# Mutating a minibinder against an amidohydrolase-related protein

The surface covered by this binder included a histidine-containing pocket, a neighbouring patch of tryptophan and proline, and loops bearing both hydrophobic and charged side chains. It belonged to an amidohydrolase-related domain-containing protein. The 94-residue minibinder met it mainly with two helices and a C-terminal strand and tail.

Target sequence: MEIVDAQIHIWGSGLPVNDAHWQVTRFDAEQAVALMDEAGVDAAVIHPPGWDPGSCDMAARAIADHPGRFAMMQTLKLDDPATPAKIAAVRDAPGVLGLRYVFMGEDAVAAMREDRHGWLWRAAEEAGVPVAVLATDTLAEFGAVAARHPGLKLTIDHLGGRGGFTRLKDHAAMEHMPQLLELARHPNVAVKATGAPGYSGEAYPFPIMQDYLRRIFDAFGPARMFWGTDISKMPCSWRECVTLFTREMDWLKGADLELVMGAAFRRWWNWPGEG

Starting binder: DDDLTVTLDDNGLEVEVSIDDKGRVLIIVGGKELELKSDDERPRDNDRPVLFFSDDAFQVLQNLDPEEVRTVMRLIQIVVERYDFRFDYSELAI

The predicted pose of the binder on its target:
């Protein structure tokens, strides 16, 4: 079974201080490949972190130097009038699968309610470019986007939660679940099942988070749920992030497991495999 | 020394950093504002306050080009060293 990690970061500079993050100034493609091989992860999708200005170039080099192991998502500037034309060509760059944006905070909510990015959704829909969003504060607003743009493939990052650093755990971290599950009614909305261990205050295999993963699976189905990690922030090994899905959830098996662990992502994002 | 305002003219890149008496840090780069918050909303790291971007500042950050990001990170390093803060990079890798 091929295993595709829907989101990781690599970087060449910066020292995170958050205890939930790896405390290293560099995590490069060669280190990532070594850990992926140890964990049984065949491919990973890079989102360049915002703190490292060289990270986009690192991702491009990772794709070139490690054929079949990496792809990336890009963020194109929202205030650049050239961006609609760049969207139409974004997949021309080797290994670029689509776009990723963060929409959280009061200004993001206002921008979404005022449809200030209507041009973005139209351009991505017209170009056939999928978009992933971190939408913690804007889940309902992305429901409206999905309805207005039925040809646009939207992916909700990190189980609809904040991802990254969070002090809230378990049920407190999952209070957005009703809003997330409502989005499943839109066939053009999928979810990244990334960061699940990070939301848990429990030891592996995180039984409370397994219940939430089951609810999300029941609503979205195996074709619209994409396993991944955001590994540099996980409280367990990359291998345990894999085995949580492949071994610990008895309701997830067979063809459904193959879809969630990679095949669904490749279909949704038009990322052909080696085999 | 309740406030600090630093204005730099780095050959066409206008930059400013200010810190008010409440510990709010504002960075302006290329006419774009980024607010950092501190300690009242984050666990302390060894009794030093921890700076992090506000949620609204992240919207601005994702529109910066690489030179603007380099400038922001340099200014943060100056503030961290001068005022004995720590900076939480984890909000930038989500």
């Amino acid at each position: 079974m091929e295993i595709v990690d829907a989101q990781i970061h690599i970087w060449g500079s910066g020292l995170p201080v958050n205890d939930a993050h790896w405390q290293v100034t560099r995590f490069d493609a060669e280190q990532a490949v070594a850990l992926m091989d140890e964990a049984g992860v065949d491919a990973a999708v890079i989102h360049p972190p915002g703190w490292d200005p060289g990270s986009c170039d690192m991702a491009a080099r990772a794709i070139a130097d490690h054929p079949g192991r990496f792809a990336m998502m890009q963020t194109l500037k929202l205030d650049d009038p050239a961006t609609p034309a760049k969207i139409a060509a974004v997949r021309d760059a080797p290994g670029v699968l689509g776009l990723r944006y963060v929409f959280m905070g009061e200004d993001a909510v206002a921008a979404m309610r005022e449809d200030r990015h209507g041009w973005l959704w139209r351009a991505a829909e017209e170009a056939g470019v999928p978009v992933a969003v971190l939408a913690t504060d804007t889940l309902a607003e992305f429901g409206a986007v999905a309805a207005r743009h039925p040809g646009l493939k939207l992916t909700i990052d990190h189980l609809g939660g904040r991802g990254g650093f969070t002090r809230l755990k378990d049920h407190a971290a999952m209070e957005h679940m009703p809003q997330l599950l409502e989005l499943a009614r839109h066939p053009n909305v999928a979810v990244k099942a990334t960061g699940a261990p990070g939301y848990s205050g429990e030891a592996y295999p995180f039984p409370i988070m397994q219940d939430y993963l089951r609810r999300i699976f029941d609503a979205f189905g195996p074709a619209r749920m994409f396993w991944g990690t955001d590994i540099s922030k996980m409280p367990c090994s990359w291998r345990e992030c894999v085995t949580l899905f492949t071994r610990e959830m008895d309701w997830l098996k067979g063809a459904d497991l193959e879809l969630v662990m990679g095949a669904a992502f490749r279909r949704w994002w038009n990322w052909p495999g080696e085999g | 020394d309740d406030d600090l305002t630093v204005t730099l003219d780095d050959n066409g890149l206008e930059v400013e950093v200010s810190i008010d008496d409440k510990g709010r840090v504002l960075i302006i780069v290329g006419g774009k504002e980024l607010e950092l918050k501190s300690d009242d909303e984050r666990p302390r790291d060894n009794d030093r306050p921890v700076l992090f971007f506000s949620d609204d500042a992240f919207q601005v950050l994702q529109n910066l080009d690489p030179e603007e990001v380099r400038t922001v990170m340099r200014l943060i390093q100056i503030v961290v060293e001068r005022y004995d803060f720590r900076f939480d990079y984890s909000e930038l890798a989500i």

All structures and changes in binding described here came from computation, not experiment.

## The helices and nearby loops

The first mutant combined V69→H and D88→H. Binder V69, in the second helix, had rested on target W51 and P53, while D88, in the last strand, had touched target V17 and hydrogen-bonded to N18. Predicted affinity fell sharply, and the binder could not be placed reliably. A larger, polar histidine may have suited the hydrophobic W51 patch poorly, though either mutation could have been responsible.

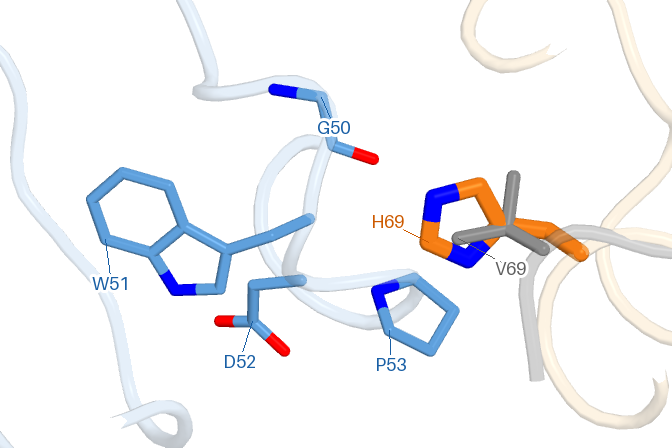
V69→H is overlaid on the earlier pose near target W51 and P53, with the old side chain gray, the new one orange and target residues blue. In every panel, a dashed line is a polar contact in that particular model; the discussion ignores those that don't recur across predictions.

Again from the starting design came R42→D, D56→R and N63→A. Binder R42 had lain against target R167, D56 had hydrogen-bonded to the backbone of target E106 and D107, and N63 had bonded to the target's L78 backbone. This mutant came out far behind in the prediction, with no dependable pose. Both charge reversals looked attractive on paper, but an aspartate can accept hydrogen bonds from backbone amides as arginine cannot, and that role may have mattered more.

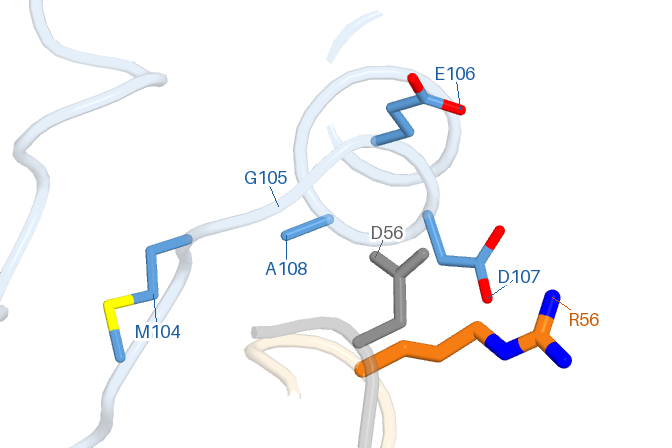
D56→R is overlaid on the earlier pose beside target residues M104 to A108.

R44→D and P66→D followed. Binder R44 had made no lasting contact, and P66, in the second helix, had only grazed target P53. The modelled interface improved, and this became the best design so far. D66 settled against P53, D44 stayed clear of the target, and binder K32 was no longer near the like-charged target K77. Better packing or less repulsion could explain the gain, with neither mutation tested alone.

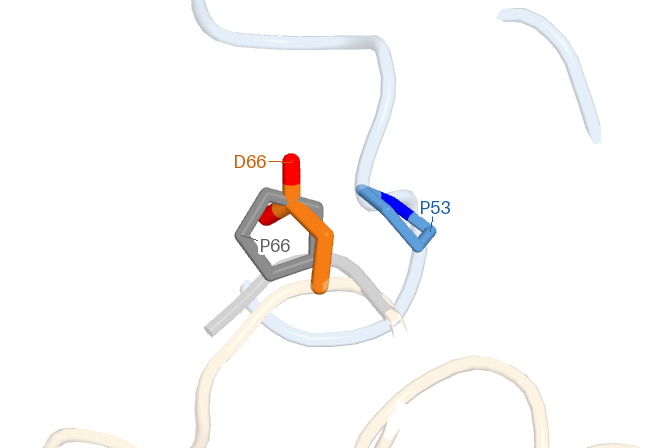
P66→D is shown next to target P53.

## The C-terminal strand and tail, and their neighbours

Onto that design went K32→Y, R42→W and I94→Q. Binder K32 had brushed target D79, and R42 had sat near target R167. The terminal I94 had packed against target V102 and L134, its backbone hydrogen-bonded to Q7, R100 and H158. The mutant was predicted to bind much worse, and its placement was uncertain. Glutamine may have been too polar for the I94 site, although the two new aromatic rings were also suspects.

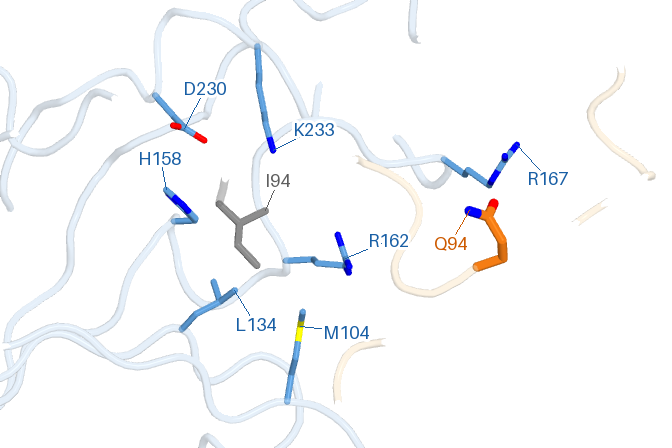
I94→Q is overlaid on the earlier pose among target residues including L134, H158 and D230.

The next mutant carried D55→E, D88→S and Y89→M. Binder D55 had touched target M104 and formed a salt bridge with R162, D88 had skimmed target V17 and N18, and Y89 had covered target G14, L15 and W51. Predicted affinity fell. E55 kept the aspartate's contacts, but S88 had no stable partner and M89 retained only W51. Binder D39 also lost its salt bridge to target R167, and I94 its bond to target Q7. The loss of the broad tyrosine ring was a plausible cause.

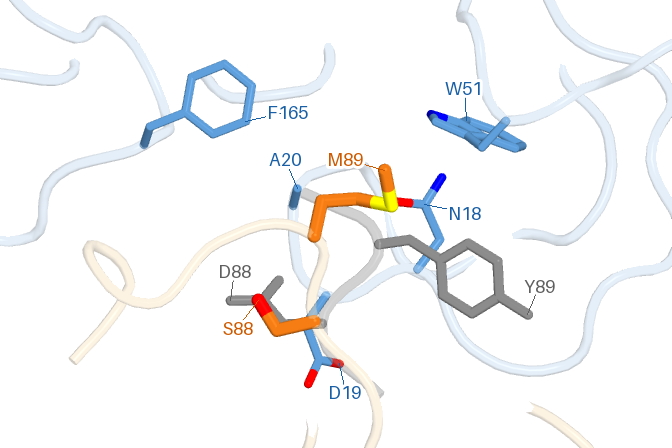
Y89→M and D88→S are shown near target N18, D19 and W51, with the old binder overlaid on the new pose.

M73→W and F87→W were then tried together. Binder M73 had leaned on target W51, and F87 had made glancing contact with target L15 and V17. The modelled interface deteriorated severely, leaving no trustworthy pose. Two rigid indole rings may have been more than this region could hold.

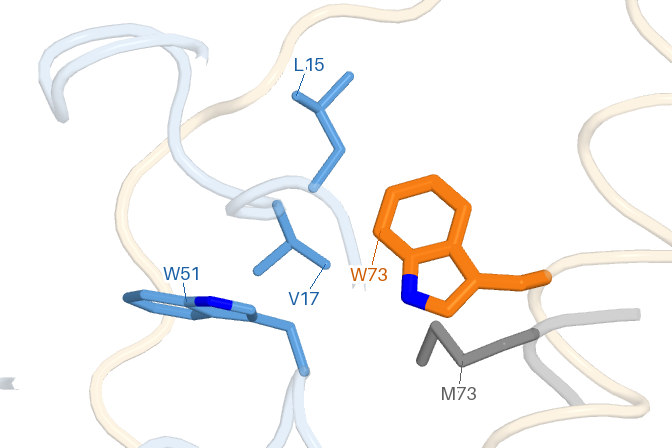
M73→W is shown beside target L15, V17 and W51.

## Contacts along both helices

F58→M and R70→L each altered one helix. Binder F58 had packed against target M104, and R70 against target P53. The pair was predicted to weaken binding greatly, and no clear binding mode emerged. Both replacements were hydrophobic, so nonpolar character alone seemed insufficient: the ring of F58 or the reach and charge of R70 may have been needed.

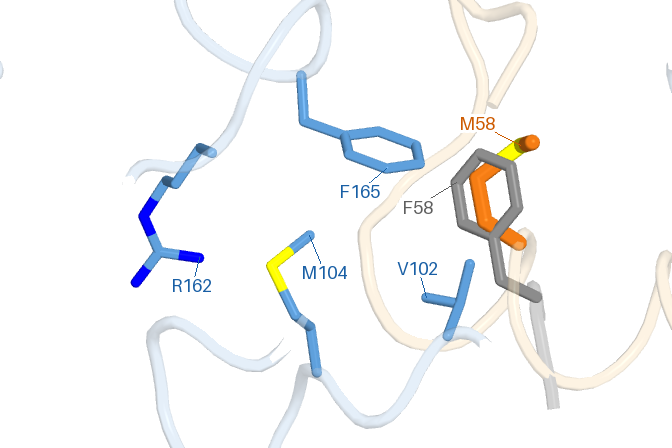
F58→M is shown near target V102, M104, R162 and F165.

Another mutant joined Q59→Y, F87→L and A93→L. Binder Q59 had touched target F103 and A108 and hydrogen-bonded to the V102 backbone. F87 had barely reached target L15 and V17, and A93 had sat against target H9 and W51, its backbone bonded to K233. The mutant came out ahead in the prediction, and all three mutations entered the best design so far.

Y59 gave up the V102 bond but added contact with target D107 and a hydrogen bond to H117. L87 packed against target L15 and made a backbone bond to N18. L93 kept alanine's partners and extended its packing to target W11, P49 and K233, suggesting that it filled spare room. Elsewhere, binder F53 met target W51, and binder Q62 took over from N63 at target L78. Any of the three mutations could have contributed.

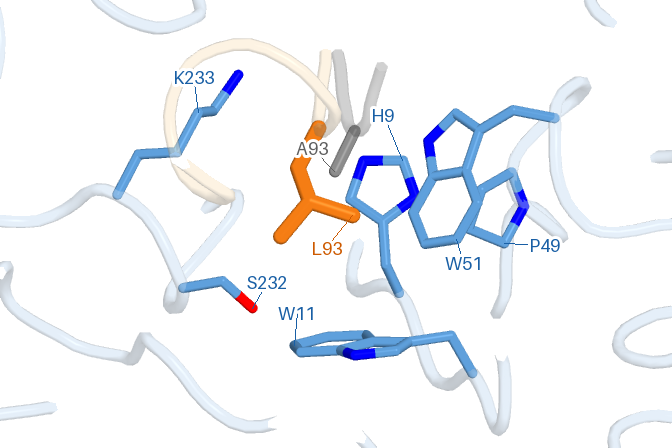
A93→L is shown among target H9, W11, P49, W51 and K233.

V60→D and Q77→A were made on this new background. Binder V60 had just reached target D107, and binder Q77 had rested on target P16. The result was predicted to bind worse. D60 put a negative charge near D107, the smaller A77 still touched P16, and binder F58 moved from target M104 to V102. Charge repulsion or thinner packing might have been the cost.

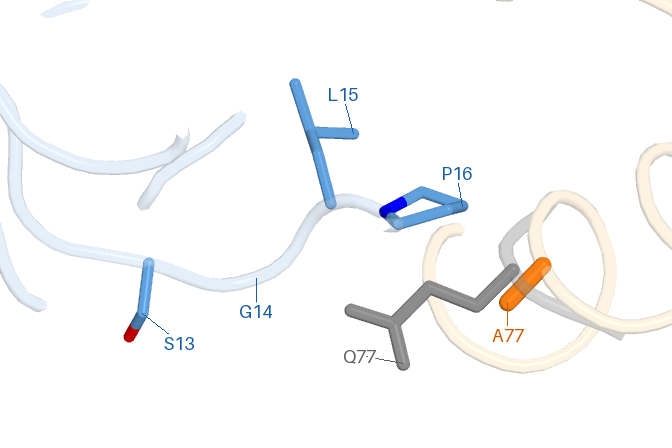
Q77→A is shown beside target residues S13 to P16.

V69→I and V72→A both lay in the second helix, where V69 had contacted target W51 and P53 and V72 had had no regular target partner. Predicted affinity was essentially unchanged, and the mutations were not kept. I69 held the same contacts, and A72 made none. Considering the earlier histidine mutant, position 69 appeared to favor a branched hydrophobic side chain.

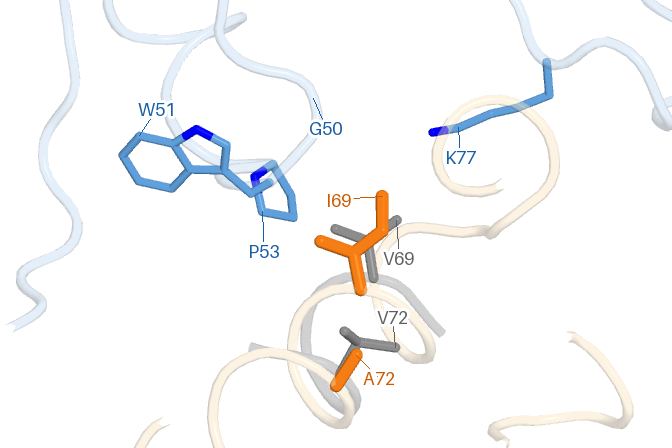
V69→I and V72→A are shown near target W51, P53 and K77.

## The flanking loops and the pocket

V60→D returned, now with E91→R. Binder V60 had grazed target D107, and E91 had lain against target F165. The mutant came out level in the prediction and was set aside. D60 again approached D107, R91 still packed against F165, and binder E41 gained a salt bridge to target R167. This pointed toward Q77→A as the cause of the earlier decline, unless the new bridge masked a penalty from D60.

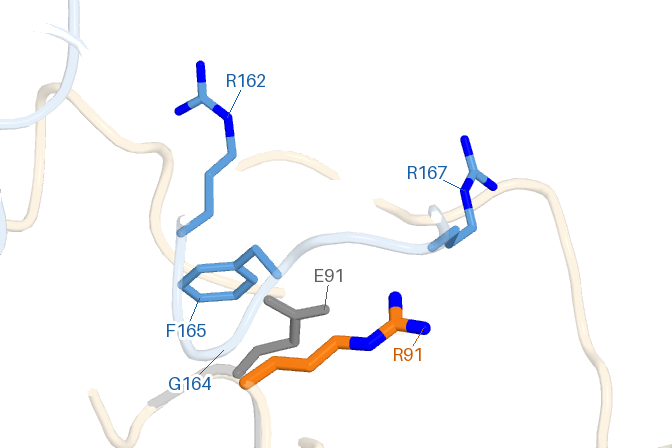
E91→R is shown near target R162, F165 and R167.

L61→K and L92→E introduced two charges. Binder L61 had been in slight contact with target K77, while L92 had packed against target W51 and bonded to it through the backbone. Predicted affinity dropped steeply, with no credible pose to inspect. A lysine near K77, a carboxylate against the tryptophan, or disturbance of the binder's own fold could each have hurt.

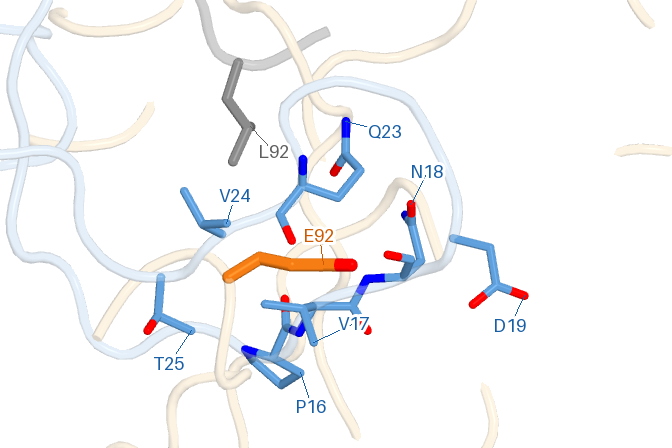
L92→E is overlaid on the earlier pose, with target residues P16 to D19 and Q23 to T25 drawn.

L64→F and D66→V accompanied another test of E91→R. The backbone of binder L64 had bonded to target K77, D66 had touched target P53, and E91 had touched target F165. The modelled interface was about as good as before, so the best design so far stood. F64 and V66 only brushed their partners, and R91 left the target. Binder K32 lost its salt bridge to target D79, while binder N63 gained a bond to the D79 backbone. These contacts seemed dispensable or easily replaced.

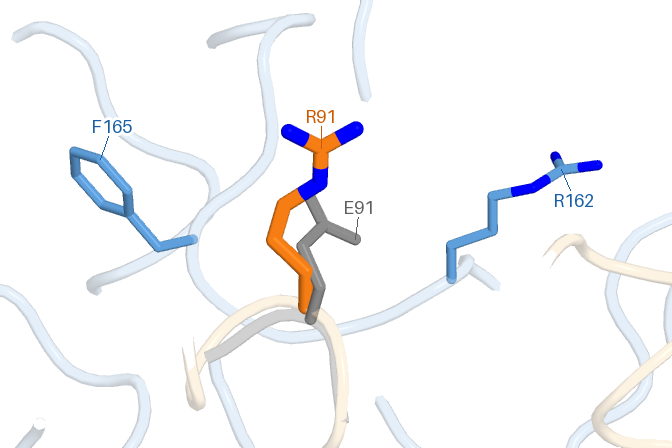
E91→R is shown with target R162 and F165.

F52→H was paired with Y59→M. Binder F52 had scarcely touched target R167, whereas Y59 had packed against target F103, D107 and A108 and bonded to H117. The pair was predicted to weaken binding. H52 remained marginal, and M59 kept only F103 and A108. Binder F53 also left target W51, and binder Q62 lost its hold on target L78. Methionine lacks tyrosine's ring and hydroxyl, which offered a likely explanation, although F52→H could have shared the blame.

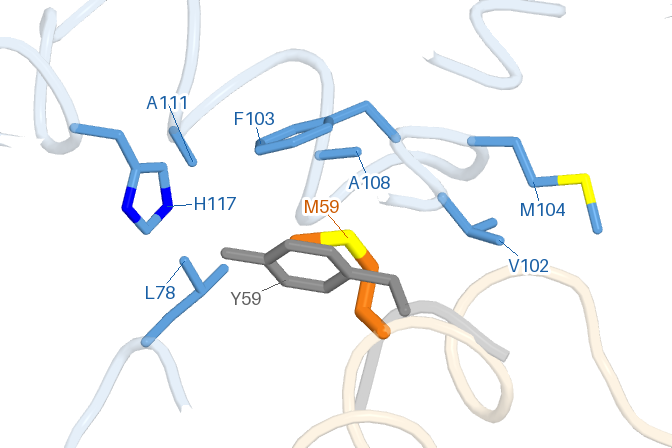
Y59→M is shown among target F103, A108 and H117.

L93→K and I94→L changed the tip of the tail. Binder L93 had nestled among target H9, W11, P49, W51 and K233, and I94 had packed against target V102 and L134 while bonding to Q7, R100 and H158. This mutant was predicted to bind far worse. The binder shifted, and neither new residue kept a consistent contact. Lysine probably fitted badly in a largely hydrophobic site beside K233, though leucine's different branching at position 94 may also have mattered.

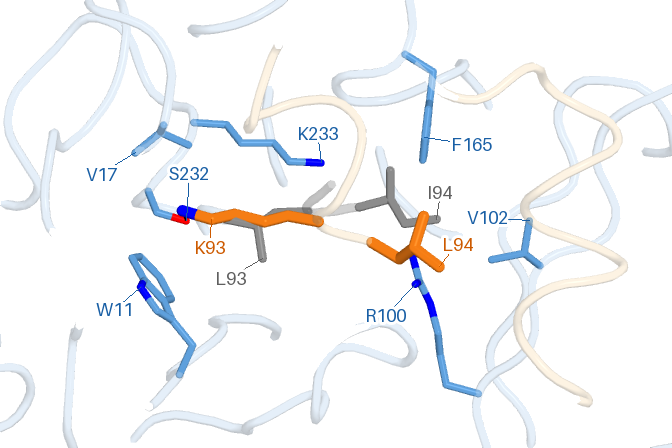
L93→K and I94→L are shown with target residues including W11, R100, V102 and K233.

## The interface as a whole

The best design overall carried R44→D, Q59→Y, P66→D, F87→L and A93→L. It was predicted to bind far better than the starting design, with a confidently modelled interface.

Final binder: DDDLTVTLDDNGLEVEVSIDDKGRVLIIVGGKELELKSDDERPDDNDRPVLFFSDDAFYVLQNLDDEEVRTVMRLIQIVVERYDFRLDYSELLI

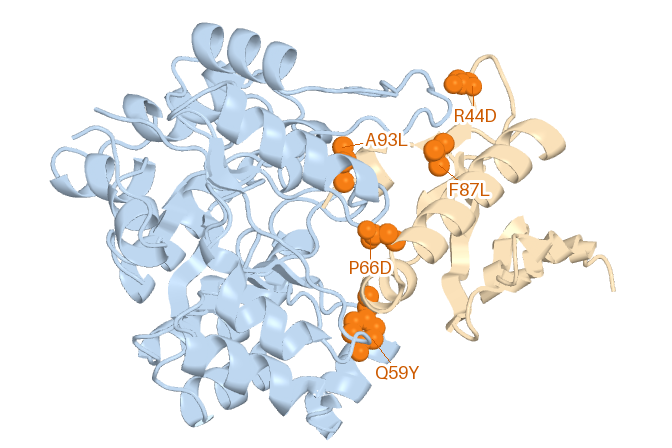
The final complex is shown with the target pale blue, the binder pale orange and side chains that differ from the start as orange spheres.

Because the mutations came in groups, preferences at single positions remained inferences. The predictions favored a hydrophobic tail, with L92 on target W51, L93 among H9, W11 and P49, and I94 against V102 and L134. Just before it, they favored leucine at binder position 87 and tyrosine at 89, both against target L15.

In the first helix, they favored an acid at 55 for target R162, aspartate at 56 for the E106 and D107 backbone, phenylalanine at 58 against M104, and tyrosine at 59 reaching H117. In the second, they favored valine or isoleucine at 69 and methionine at 73 over target W51, with R70 and Q77 retained against target P53 and P16. Binder positions 64, 66, 72 and 91 appeared more tolerant.

The predictions argued against charged or polar side chains at 92 to 94, tryptophans at 73 and 87 together, and reversing a charge without first checking its backbone hydrogen bonds.